The target is a bacterial RiboL-PSP-HEPN domain-containing protein.

Target sequence, possibly a single domain: MSPTSEDLEDFHDKVKKMDLVLSKLGTTEVNRSEILTGLASLAKDWLRVASELRNTADGYLPSLDPYDKAMAEVLSLTKQRTRVSTFRARLKPFVGNLLDDVVVPLMRFEGSPSQAAARQLQELFATSVSQEEMAYVQEAARCSSVHAHRAAIIMLWAAGVARLHNQIQLVGFAAFNAAAAAASAKKGAPYNRITKGLTVNSVAELQRSRDADILAVGMELWLYDLQAFEEQDRLLSIRNSAAHPGMFMPVALDVRQFAEKLRRYIFDLVK

Starting nanobody, numbered sequentially rather than by an antibody scheme: EVQLVESGGGLVQAGGSLRLSCVASGISVSDLGGAWYRQPPGNERDWVATIGPGGTLYADSVKGRFTVSRDNAKNTLYLQMNSLEPEDTATYYCWDFFRNIWGQGTLVTVSS

Predicted starting complex, target first:
């Protein structure tokens, strides 16, 4: 789990408490093992947290290098006789600056439109979604949280395809193949675009099938009506634009609209 | 609560006919994703037929011999089985694929 602004506030409080303890020591040097252990723990905790922050909030925080250097020195200093004032000097940037340098910017990042959009995707699919399907939705939310909107659309579509594939397995491949044959005998779109001789006899073959074929045969199975099929076909066209080189540059609103239609025209209609 | 109850099974000689019924409760039969499946003794369930708003689909093994239909007034899905063969011996189930709900089944035995 990524560190939160609340975790950093808690860390800041711990540093302030240690600084207060140090300020009230009656000795020039720190030689009490519980205080040295506490300082080493704070240093290790910071270095772990800073590493994780670089992975999740890159571009939203100032450089953490001065803070990392200070805590690496604290960790080293706990292994030798060190003056109280030396430890306090290394903690001073945390006590004085951590809120403005890290906590506040991380709060702004957490409240950003991209993070709000990611949470909205997860909430939209909070019910009536399998673990497999939710895994794709969560990956889409991670993509959306870093402005990777084309990738988010592609992952959302994969969730919908998983729903369709699961329903076809429940119906059975014999029924799917009978519907494919019946659909291929019909004229006009979408039936004239179905792969000639389409037959599926295993999950692996289903997974390699064209999504356009799955949608058309699903309609012939009466899993959904023509209106729903037309909306699904539009979603597939959007996914193709996201997956192919071109000028398609979706924003967070486009991802949300895609997800809302995906919920309505696949997840709400197909068991 | 939606429930499906099959009836009409029994013993019949080869070449004979039976009509199976699937009575729906808690839902209109017009709203079902209605299908018939069968499970021969010691084997997996096989798809038999599906009825939707725009028509019907049949497994190759029953095409021309079996007919699926609906009666909205009785809230019932039917499977008319003609020219029965010993290979048609199975427990027959109706299934609502929209809700993934099965009936309890009705046994059909076709003797030679």
């Amino acid at each position: 789990m990524s560190p939160t602004s609340e975790d950093l506030e808690d860390f800041h409080d711990k540093v302030k408490k240690m600084d207060l303890v140090l300020s009230k020591l009656g000795t020039t040097e720190v030689n009490r093992s519980e205080i040295l252990t506490g300082l080493a723990s704070l240093a290790k905790d910071w270095l772990r947290v800073a590493s994780e922050l670089r992975n999740t909030a890159d571009g939203y925080l100032p450089s953490l290098d001065p803070y990392d250097k200070a805590m690496a020195e604290v960790l080293s200093l706990t292994k030798q006789r060190t003056r109280v004032s030396t430890f306090r000097a290394r903690l001073k940037p945390f006590v004085g600056n951590l809120l403005d340098d890290v906590v506040v910017p991380l709060m702004r990042f957490e409240g950003s439109p991209s993070q709000a959009a990611a949470r909205q995707l997860q909430e939209l699919f909070a019910t009536s979604v399998s673990q497999e399907e939710m895994a794709y939705v969560q990956e889409a939310a991670r993509c959306s949280s870093v402005h990777a909107h084309r990738a988010a659309i592609i992952m959302l579509w994969a969730a919908g395809v998983a729903r369709l594939h699961n329903q076809i397995q429940l119906v059975g491949f014999a029924a799917f193949n009978a519907a494919a044959a019946a659909a291929s005998a019909k004229k006009g779109a979408p039936y004239n675009r179905i792969t000639k001789g389409l037959t599926v006899n295993s999950v692996a073959e289903l997974q390699r099938s064209r999504d356009a074929d799955i949608l058309a045969v699903g309609m012939e199975l009466w899993l959904y009506d023509l209106q729903a099929f037309e909306e699904q076909d539009r979603l597939l066209s959007i996914r193709n634009s996201a997956a192919h080189p071109g000028m398609f540059m979706p924003v967070a609103l486009d991802v949300r609209q895609f997800a809302e239609k995906l919920r309505r025209y696949i997840f709400d209609l197909v068991k | 609560e939606v429930q499906l109850v099959e009836s009409g099974g029994g013993l019949v000689q080869a070449g004979g006919s039976l009509r199976l019924s699937c009575v729906a409760s808690g839902i209109s039969v017009s709203d079902l994703g209605g299908a018939w499946y069968r499970q021969p003794p010691g084997n997996e369930r096989d798809w038999v037929a599906t009825i939707g708003p725009g028509g019907t689909l049949y497994a190759d093994s029953v095409k021309g011999r079996f007919t699926v239909s609906r009666d909205n007034a009785k809230n019932t899905l039917y499977l008319q089985m003609n020219s029965l063969e010993p290979e048609d011996t199975a427990t027959y189930y109706c299934w609502d694929f929209f809700r993934n709900i099965w009936g309890q089944g009705t046994l059909v035995t076709v003797s030679s």

All structures and binding effects described here come from computational prediction, not from measurement.

The first variant is p.Trp95Met, in the binder's CDR3, where the tryptophan packs against target Leu170 and Val171. Carrying it, the binder is predicted to bind more strongly than the starting design, and it becomes the parent for the next variant. Met95 makes no steady target contact, but binder Tyr37 and Phe97 now pack on Val171. Removing the bulky indole may let these neighbours settle against the target helix.

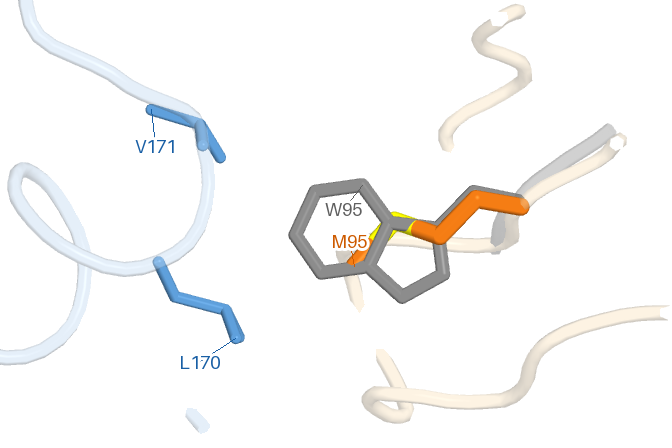
p.Trp95Met near target Leu170 and Val171, with the old side chain gray, the new one orange and target residues blue. Throughout, dashed lines are the polar contacts of just the one model drawn; the discussion ignores those that don't recur across predictions.

In CDR2, p.Leu57Ile replaces a leucine resting on target Ala179 and Trp222. The predicted outcome is a large loss of affinity, so the parent stays. Ile57 touches Ala178, Ala179 and Glu220 but not Trp222, while binder Thr50 loses Trp222 and Tyr37 loses its packing on Val171. Branching closer to the backbone probably fits this spot poorly, despite similar hydrophobicity.

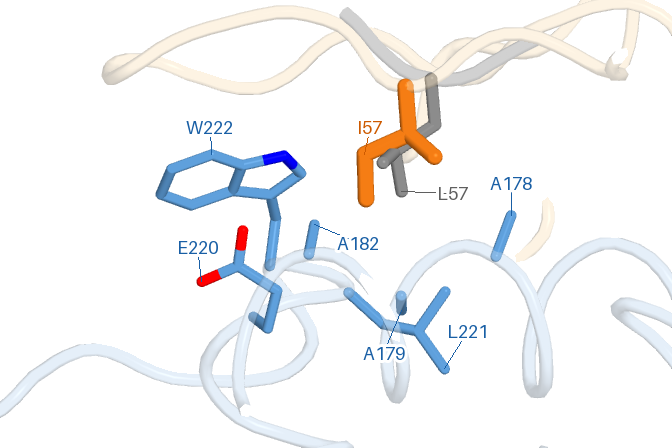
p.Leu57Ile with target Ala178, Ala179, Ala182, Glu220, Leu221 and Trp222.

Phe97 in CDR3 packs on target Val171 and Leu223 and hydrogen-bonds to Gln167 through its backbone. The p.Phe97Tyr variant is expected to gain affinity and becomes the parent. Tyr97 keeps those contacts, packs on Leu221 and hydrogen-bonds to that residue's backbone; binder Asn100 also gains a hydrogen bond to Gln167. The hydroxyl likely adds a polar contact without sacrificing the ring's fit.

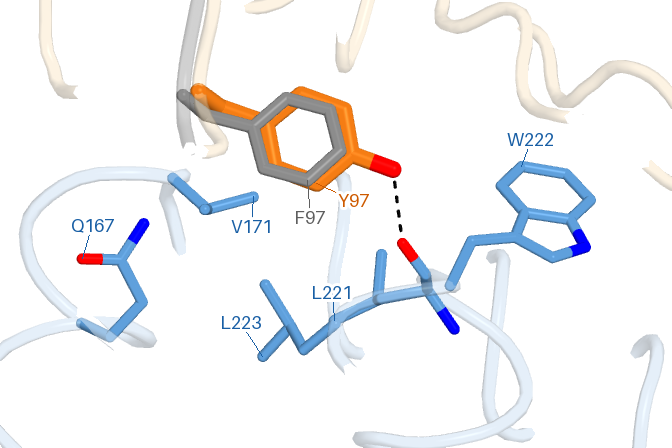
p.Phe97Tyr with target Gln167, Val171, Leu221, Trp222 and Leu223.

The substitution p.Asp31Asn changes a CDR1 residue that has no steady target contact. With it, the binder probably binds about as well as the parent, which is retained. Asn31 makes no steady contact either, so the charge here seems to matter little.

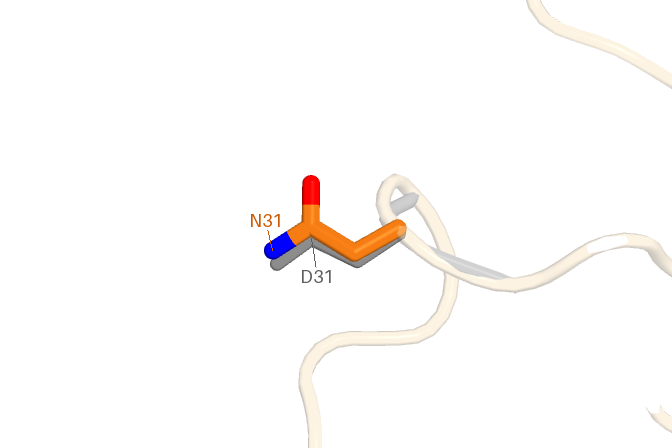
p.Asp31Asn, with no target residue close enough to draw.

The next variant combines p.Gly52Thr in CDR2 with p.Phe98Trp in CDR3. Gly52 only grazes target Trp222, while Phe98 packs on Trp222 and Leu223. The prediction is a large drop in affinity, and neither is kept. Both new residues pack on Trp222, and Trp98 hydrogen-bonds to its backbone, but Leu223 is released. Binder Thr50 and Leu57 lose Trp222, and Asn100 loses its bond to Gln167. Added bulk may displace the existing packing, though neither substitution can be singled out.

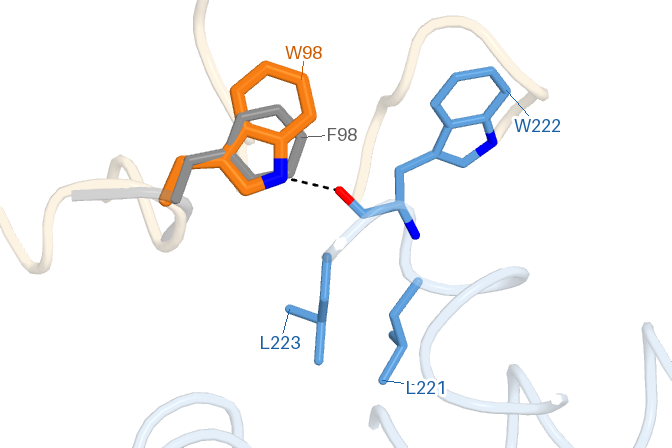
p.Phe98Trp with target Leu221, Trp222 and Leu223.

Another pair, p.Arg99Trp and p.Asn100Phe, lies in CDR3. Arg99 has no steady target contact, and Asn100 hydrogen-bonds to target Gln167. This variant is expected to gain affinity, and both substitutions enter the parent. Trp99 packs on Lys271, and Phe100 on Gln167, Leu170, Val171 and Val270. Binder Phe98 leaves Trp222 and picks up Leu269 and Lys271, while Tyr97 loses its hydrogen bonds to Gln167 and Leu221. Broader nonpolar packing toward the target's C-terminal end probably outweighs the lost bonds, but the credit belongs to the pair.

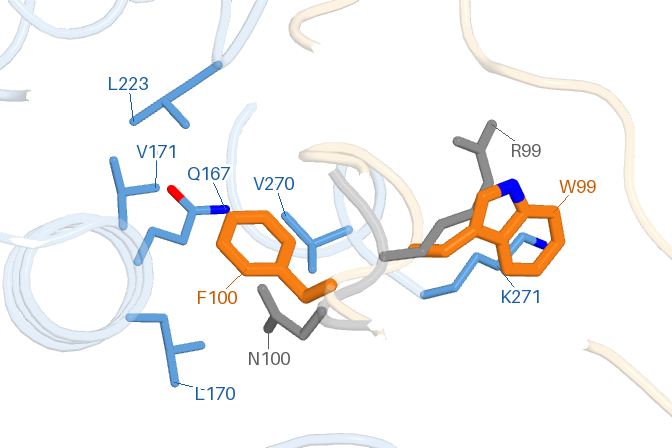
p.Arg99Trp and p.Asn100Phe with target Gln167, Leu170, Val171, Leu223, Val270 and Lys271.

Gly55 in CDR2 makes only glancing contact with target Trp222. Carrying p.Gly55Val, the binder is probably weaker than the parent, so glycine stays. Val55 brushes Glu220, binder Leu57 gains Ala178, and both Thr50 and Leu57 lose Trp222. The loop may need glycine's small size or backbone freedom to sit properly.

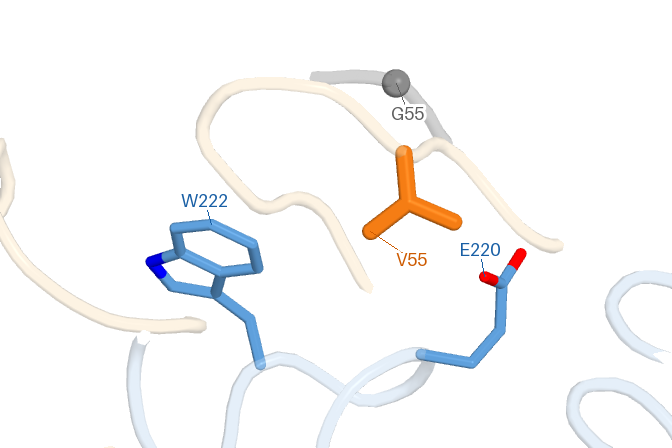
p.Gly55Val with target Glu220 and Trp222.

The substitution p.Ile51Trp enlarges another CDR2 residue that only skims target Trp222. The predicted outcome is a loss of affinity, and the parent is unchanged. Trp51 touches Trp222 just as lightly, so the contacts do not explain the result.

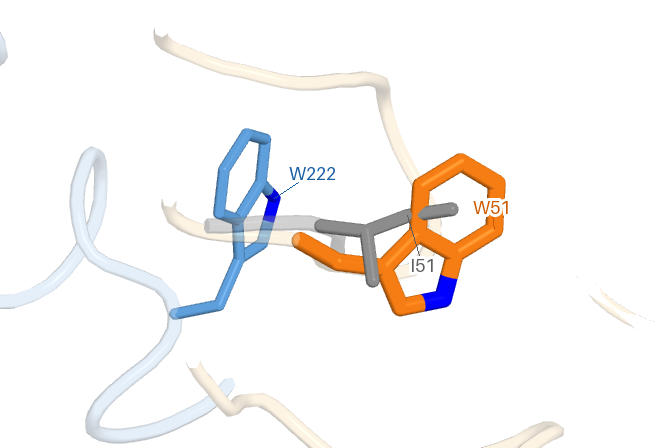
p.Ile51Trp with target Trp222.

Next, p.Pro53Ile in CDR2 accompanies p.Tyr97Arg in CDR3. Pro53 packs on target Trp222, and Tyr97 on Val171, Leu221 and Leu223. The variant is expected to lose much of its affinity and is set aside. No reliable binding pose emerges. A charge among nonpolar residues could be responsible, as could the loss of proline's rigidity; the two effects cannot be separated.

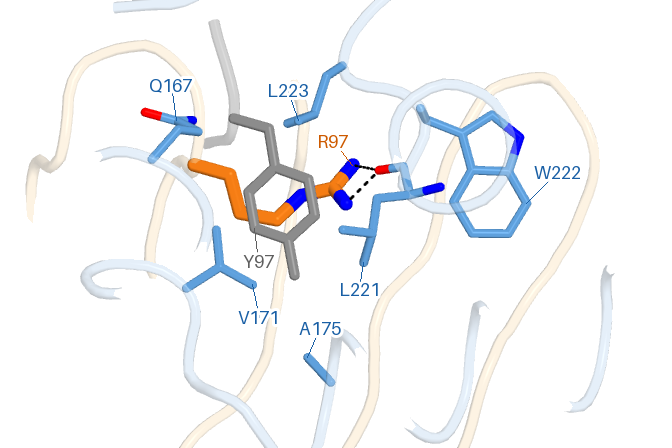
p.Tyr97Arg with target Gln167, Val171, Ala175, Leu221, Trp222 and Leu223.

Within CDR2, p.Gly55Arg and p.Leu57Val replace the glycine at the edge of target Trp222 and the leucine on Ala179 and Trp222. With both, the binder is probably far weaker than the parent, which stands. The complex cannot be modelled with confidence. Each position has already fared poorly when changed alone, so either substitution could contribute.

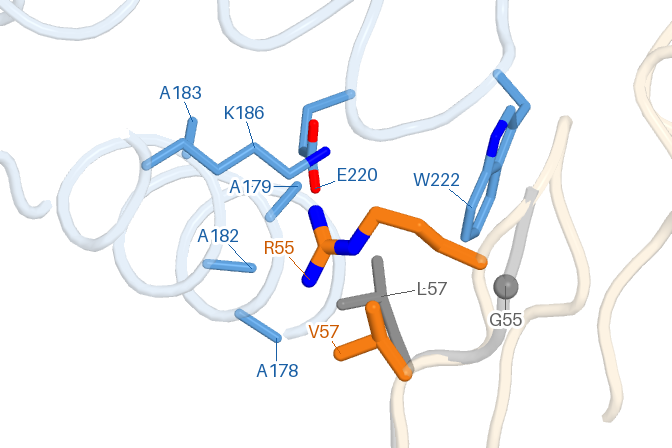
p.Gly55Arg and p.Leu57Val, laid onto the parent's pose, with target Ala178, Ala179, Ala182, Ala183, Lys186, Glu220 and Trp222.

Leu32 in CDR1 packs on target Leu223 and Tyr224. For p.Leu32Ile, the prediction is essentially no change in affinity, and leucine is retained. Ile32 merely grazes Trp222, and binder Tyr97 loses its contact with Leu221. These contacts may contribute little, or their loss may be offset in ways that are not apparent.

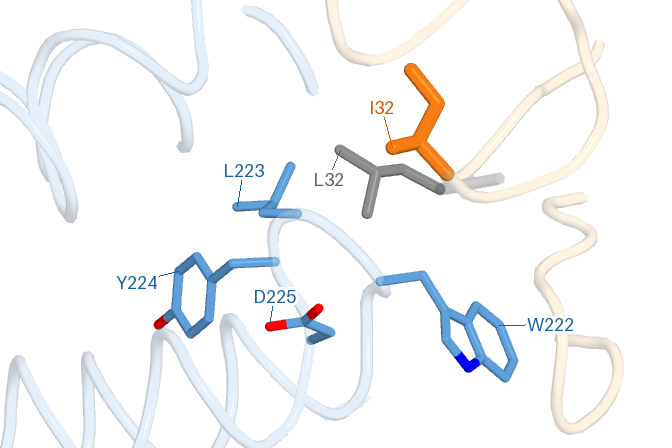
p.Leu32Ile with target Trp222, Leu223, Tyr224 and Asp225.

The p.Tyr97Ile variant replaces the CDR3 ring lying against target Val171, Leu221 and Leu223. It is expected to lose affinity and is not carried forward. Ile97 packs on Trp222 instead, and binder Phe98 trades Leu269 and Lys271 for Leu223. A short, branched side chain apparently cannot fill the ring's place between helix and loop.

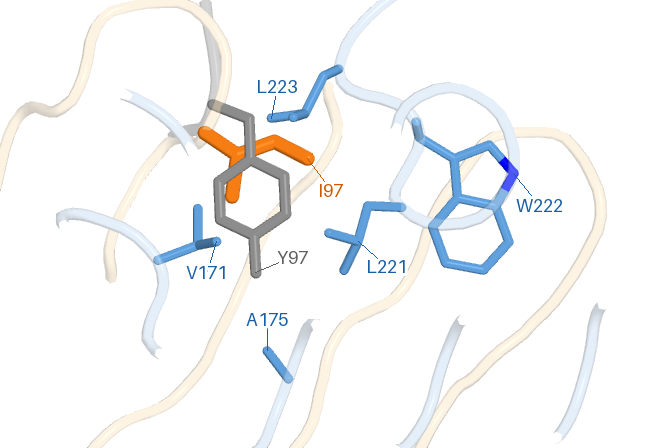
p.Tyr97Ile with target Val171, Ala175, Leu221, Trp222 and Leu223.

With p.Gly55Tyr, an aromatic side chain replaces the CDR2 glycine that lightly touches target Trp222. The binder is predicted to be far weaker than the parent, and the substitution is dropped. No dependable pose is found. Together with the valine and arginine variants, this suggests that the position has little room for a side chain or needs glycine's backbone geometry.

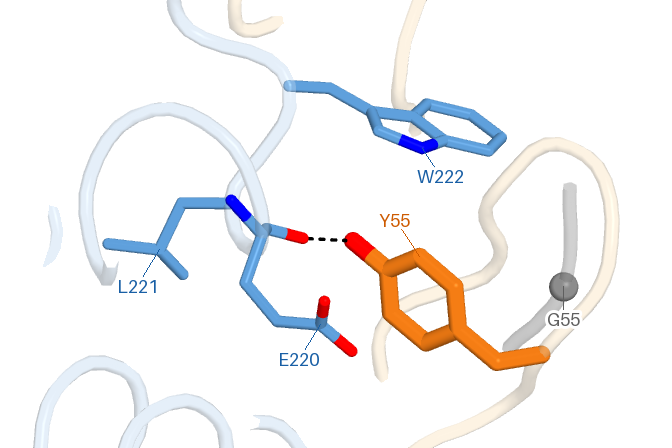
p.Gly55Tyr with target Glu220, Leu221 and Trp222.

The substitution p.Leu57Phe returns to the CDR2 leucine on target Ala179 and Trp222. The predicted outcome is reduced affinity, so leucine stays. Phe57 keeps both contacts and also reaches Ala178, Ala182, Glu220 and Leu221. The wider contact does not explain the loss, but alongside the isoleucine result it suggests that leucine's particular shape matters more than the area covered.

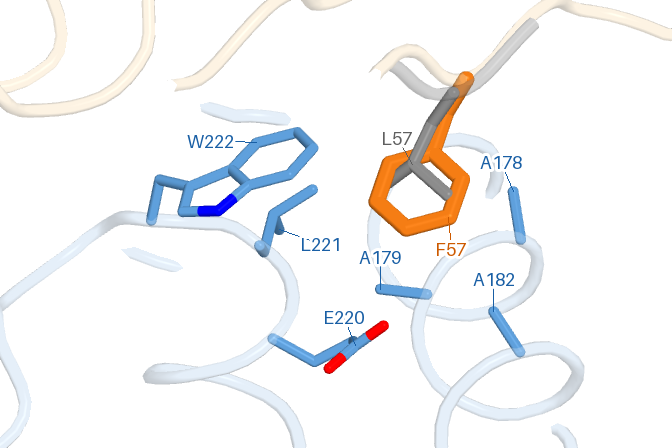
p.Leu57Phe with target Ala178, Ala179, Ala182, Glu220, Leu221 and Trp222.

Phe100 in CDR3 lies against target Gln167, Leu170, Val171 and Val270. The p.Phe100Trp variant is expected to keep about the parent's affinity and does not replace it. Trp100 retains those contacts and adds Leu223. The patch seems to accept either ring, with no clear benefit from the larger one.

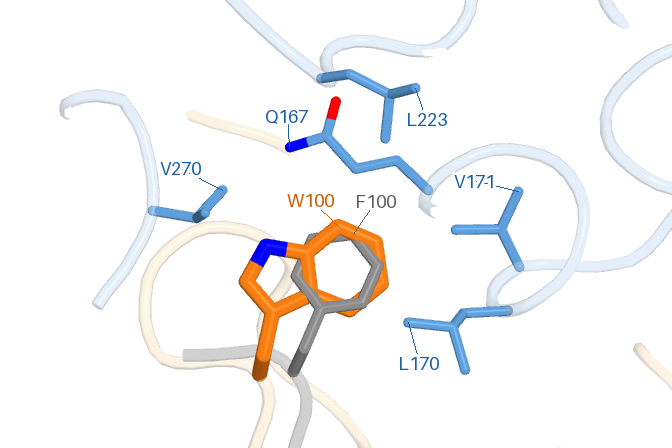
p.Phe100Trp with target Gln167, Leu170, Val171, Leu223 and Val270.

In CDR3, p.Tyr97Met is combined with p.Phe100Asn. Tyr97 packs on target Val171, Leu221 and Leu223, and Phe100 on Gln167, Leu170, Val171 and Val270. Carrying both, the binder is probably weaker than the parent, and neither is adopted. Met97 preserves the tyrosine's contacts and hydrogen-bonds to Gln167 through its backbone. Asn100 hydrogen-bonds to Gln167 but gives up the ring's packing, and binder Trp99 loses Lys271. The hydrogen bonds appear not to make up for the lost aromatic packing, although neither substitution is tested alone in this parent.

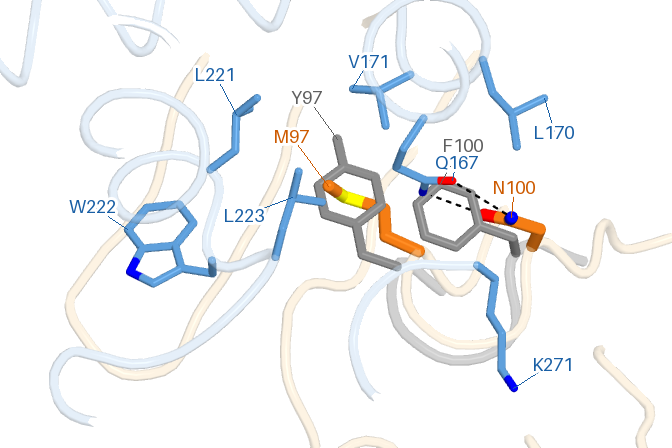
p.Tyr97Met and p.Phe100Asn with target Gln167, Leu170, Val171, Leu221, Trp222, Leu223 and Lys271.

The best design overall carries p.Trp95Met, p.Phe97Tyr, p.Arg99Trp and p.Asn100Phe. It is predicted to bind far more strongly than the starting nanobody, and its interface is modelled with confidence.

Final sequence: EVQLVESGGGLVQAGGSLRLSCVASGISVSDLGGAWYRQPPGNERDWVATIGPGGTLYADSVKGRFTVSRDNAKNTLYLQMNSLEPEDTATYYCMDYFWFIWGQGTLVTVSS

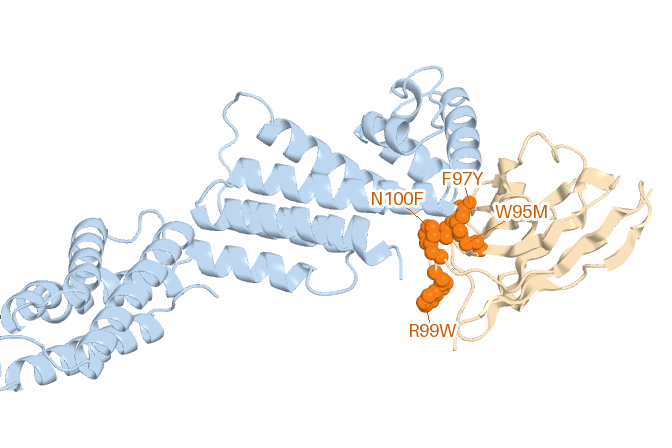
The whole final complex, with the target pale blue, the binder pale orange and side chains that differ from the start as orange spheres.

Against this target, the predictions favor a largely nonpolar surface with aromatic CDR3 side chains. Binder Tyr97 bridges target Val171 on the helix and Leu221 and Leu223. Phenylalanine or tryptophan at binder position 100 covers target Gln167, Leu170, Val171 and Val270, while binder Phe98 and Trp99 extend the interface to the target's C-terminal end around Lys271. At binder position 95, methionine is preferred to the bulkier tryptophan.

Around target Trp222, the predictions favor the original CDR2: Thr50, Pro53 and Leu57 pack on the tryptophan, with Ile51, Gly52 and Gly55 left as they are. In CDR1, Gly33 forms a backbone-to-backbone hydrogen bond with Trp222, while positions 31 and 32 tolerate the conservative changes tried. The binder framework also contributes, with Tyr37 packing on target Val171 and hydrogen-bonding to its backbone, and Trp47 lying on target Ala174, Ala175 and Ala178.

The predictions argue against adding bulk at binder positions 51 and 55, reshaping Leu57, or giving up the CDR3 rings at 97 and 100. Extra contacts or hydrogen bonds do not by themselves signal a gain, especially when they disturb the packing already in place around target Trp222.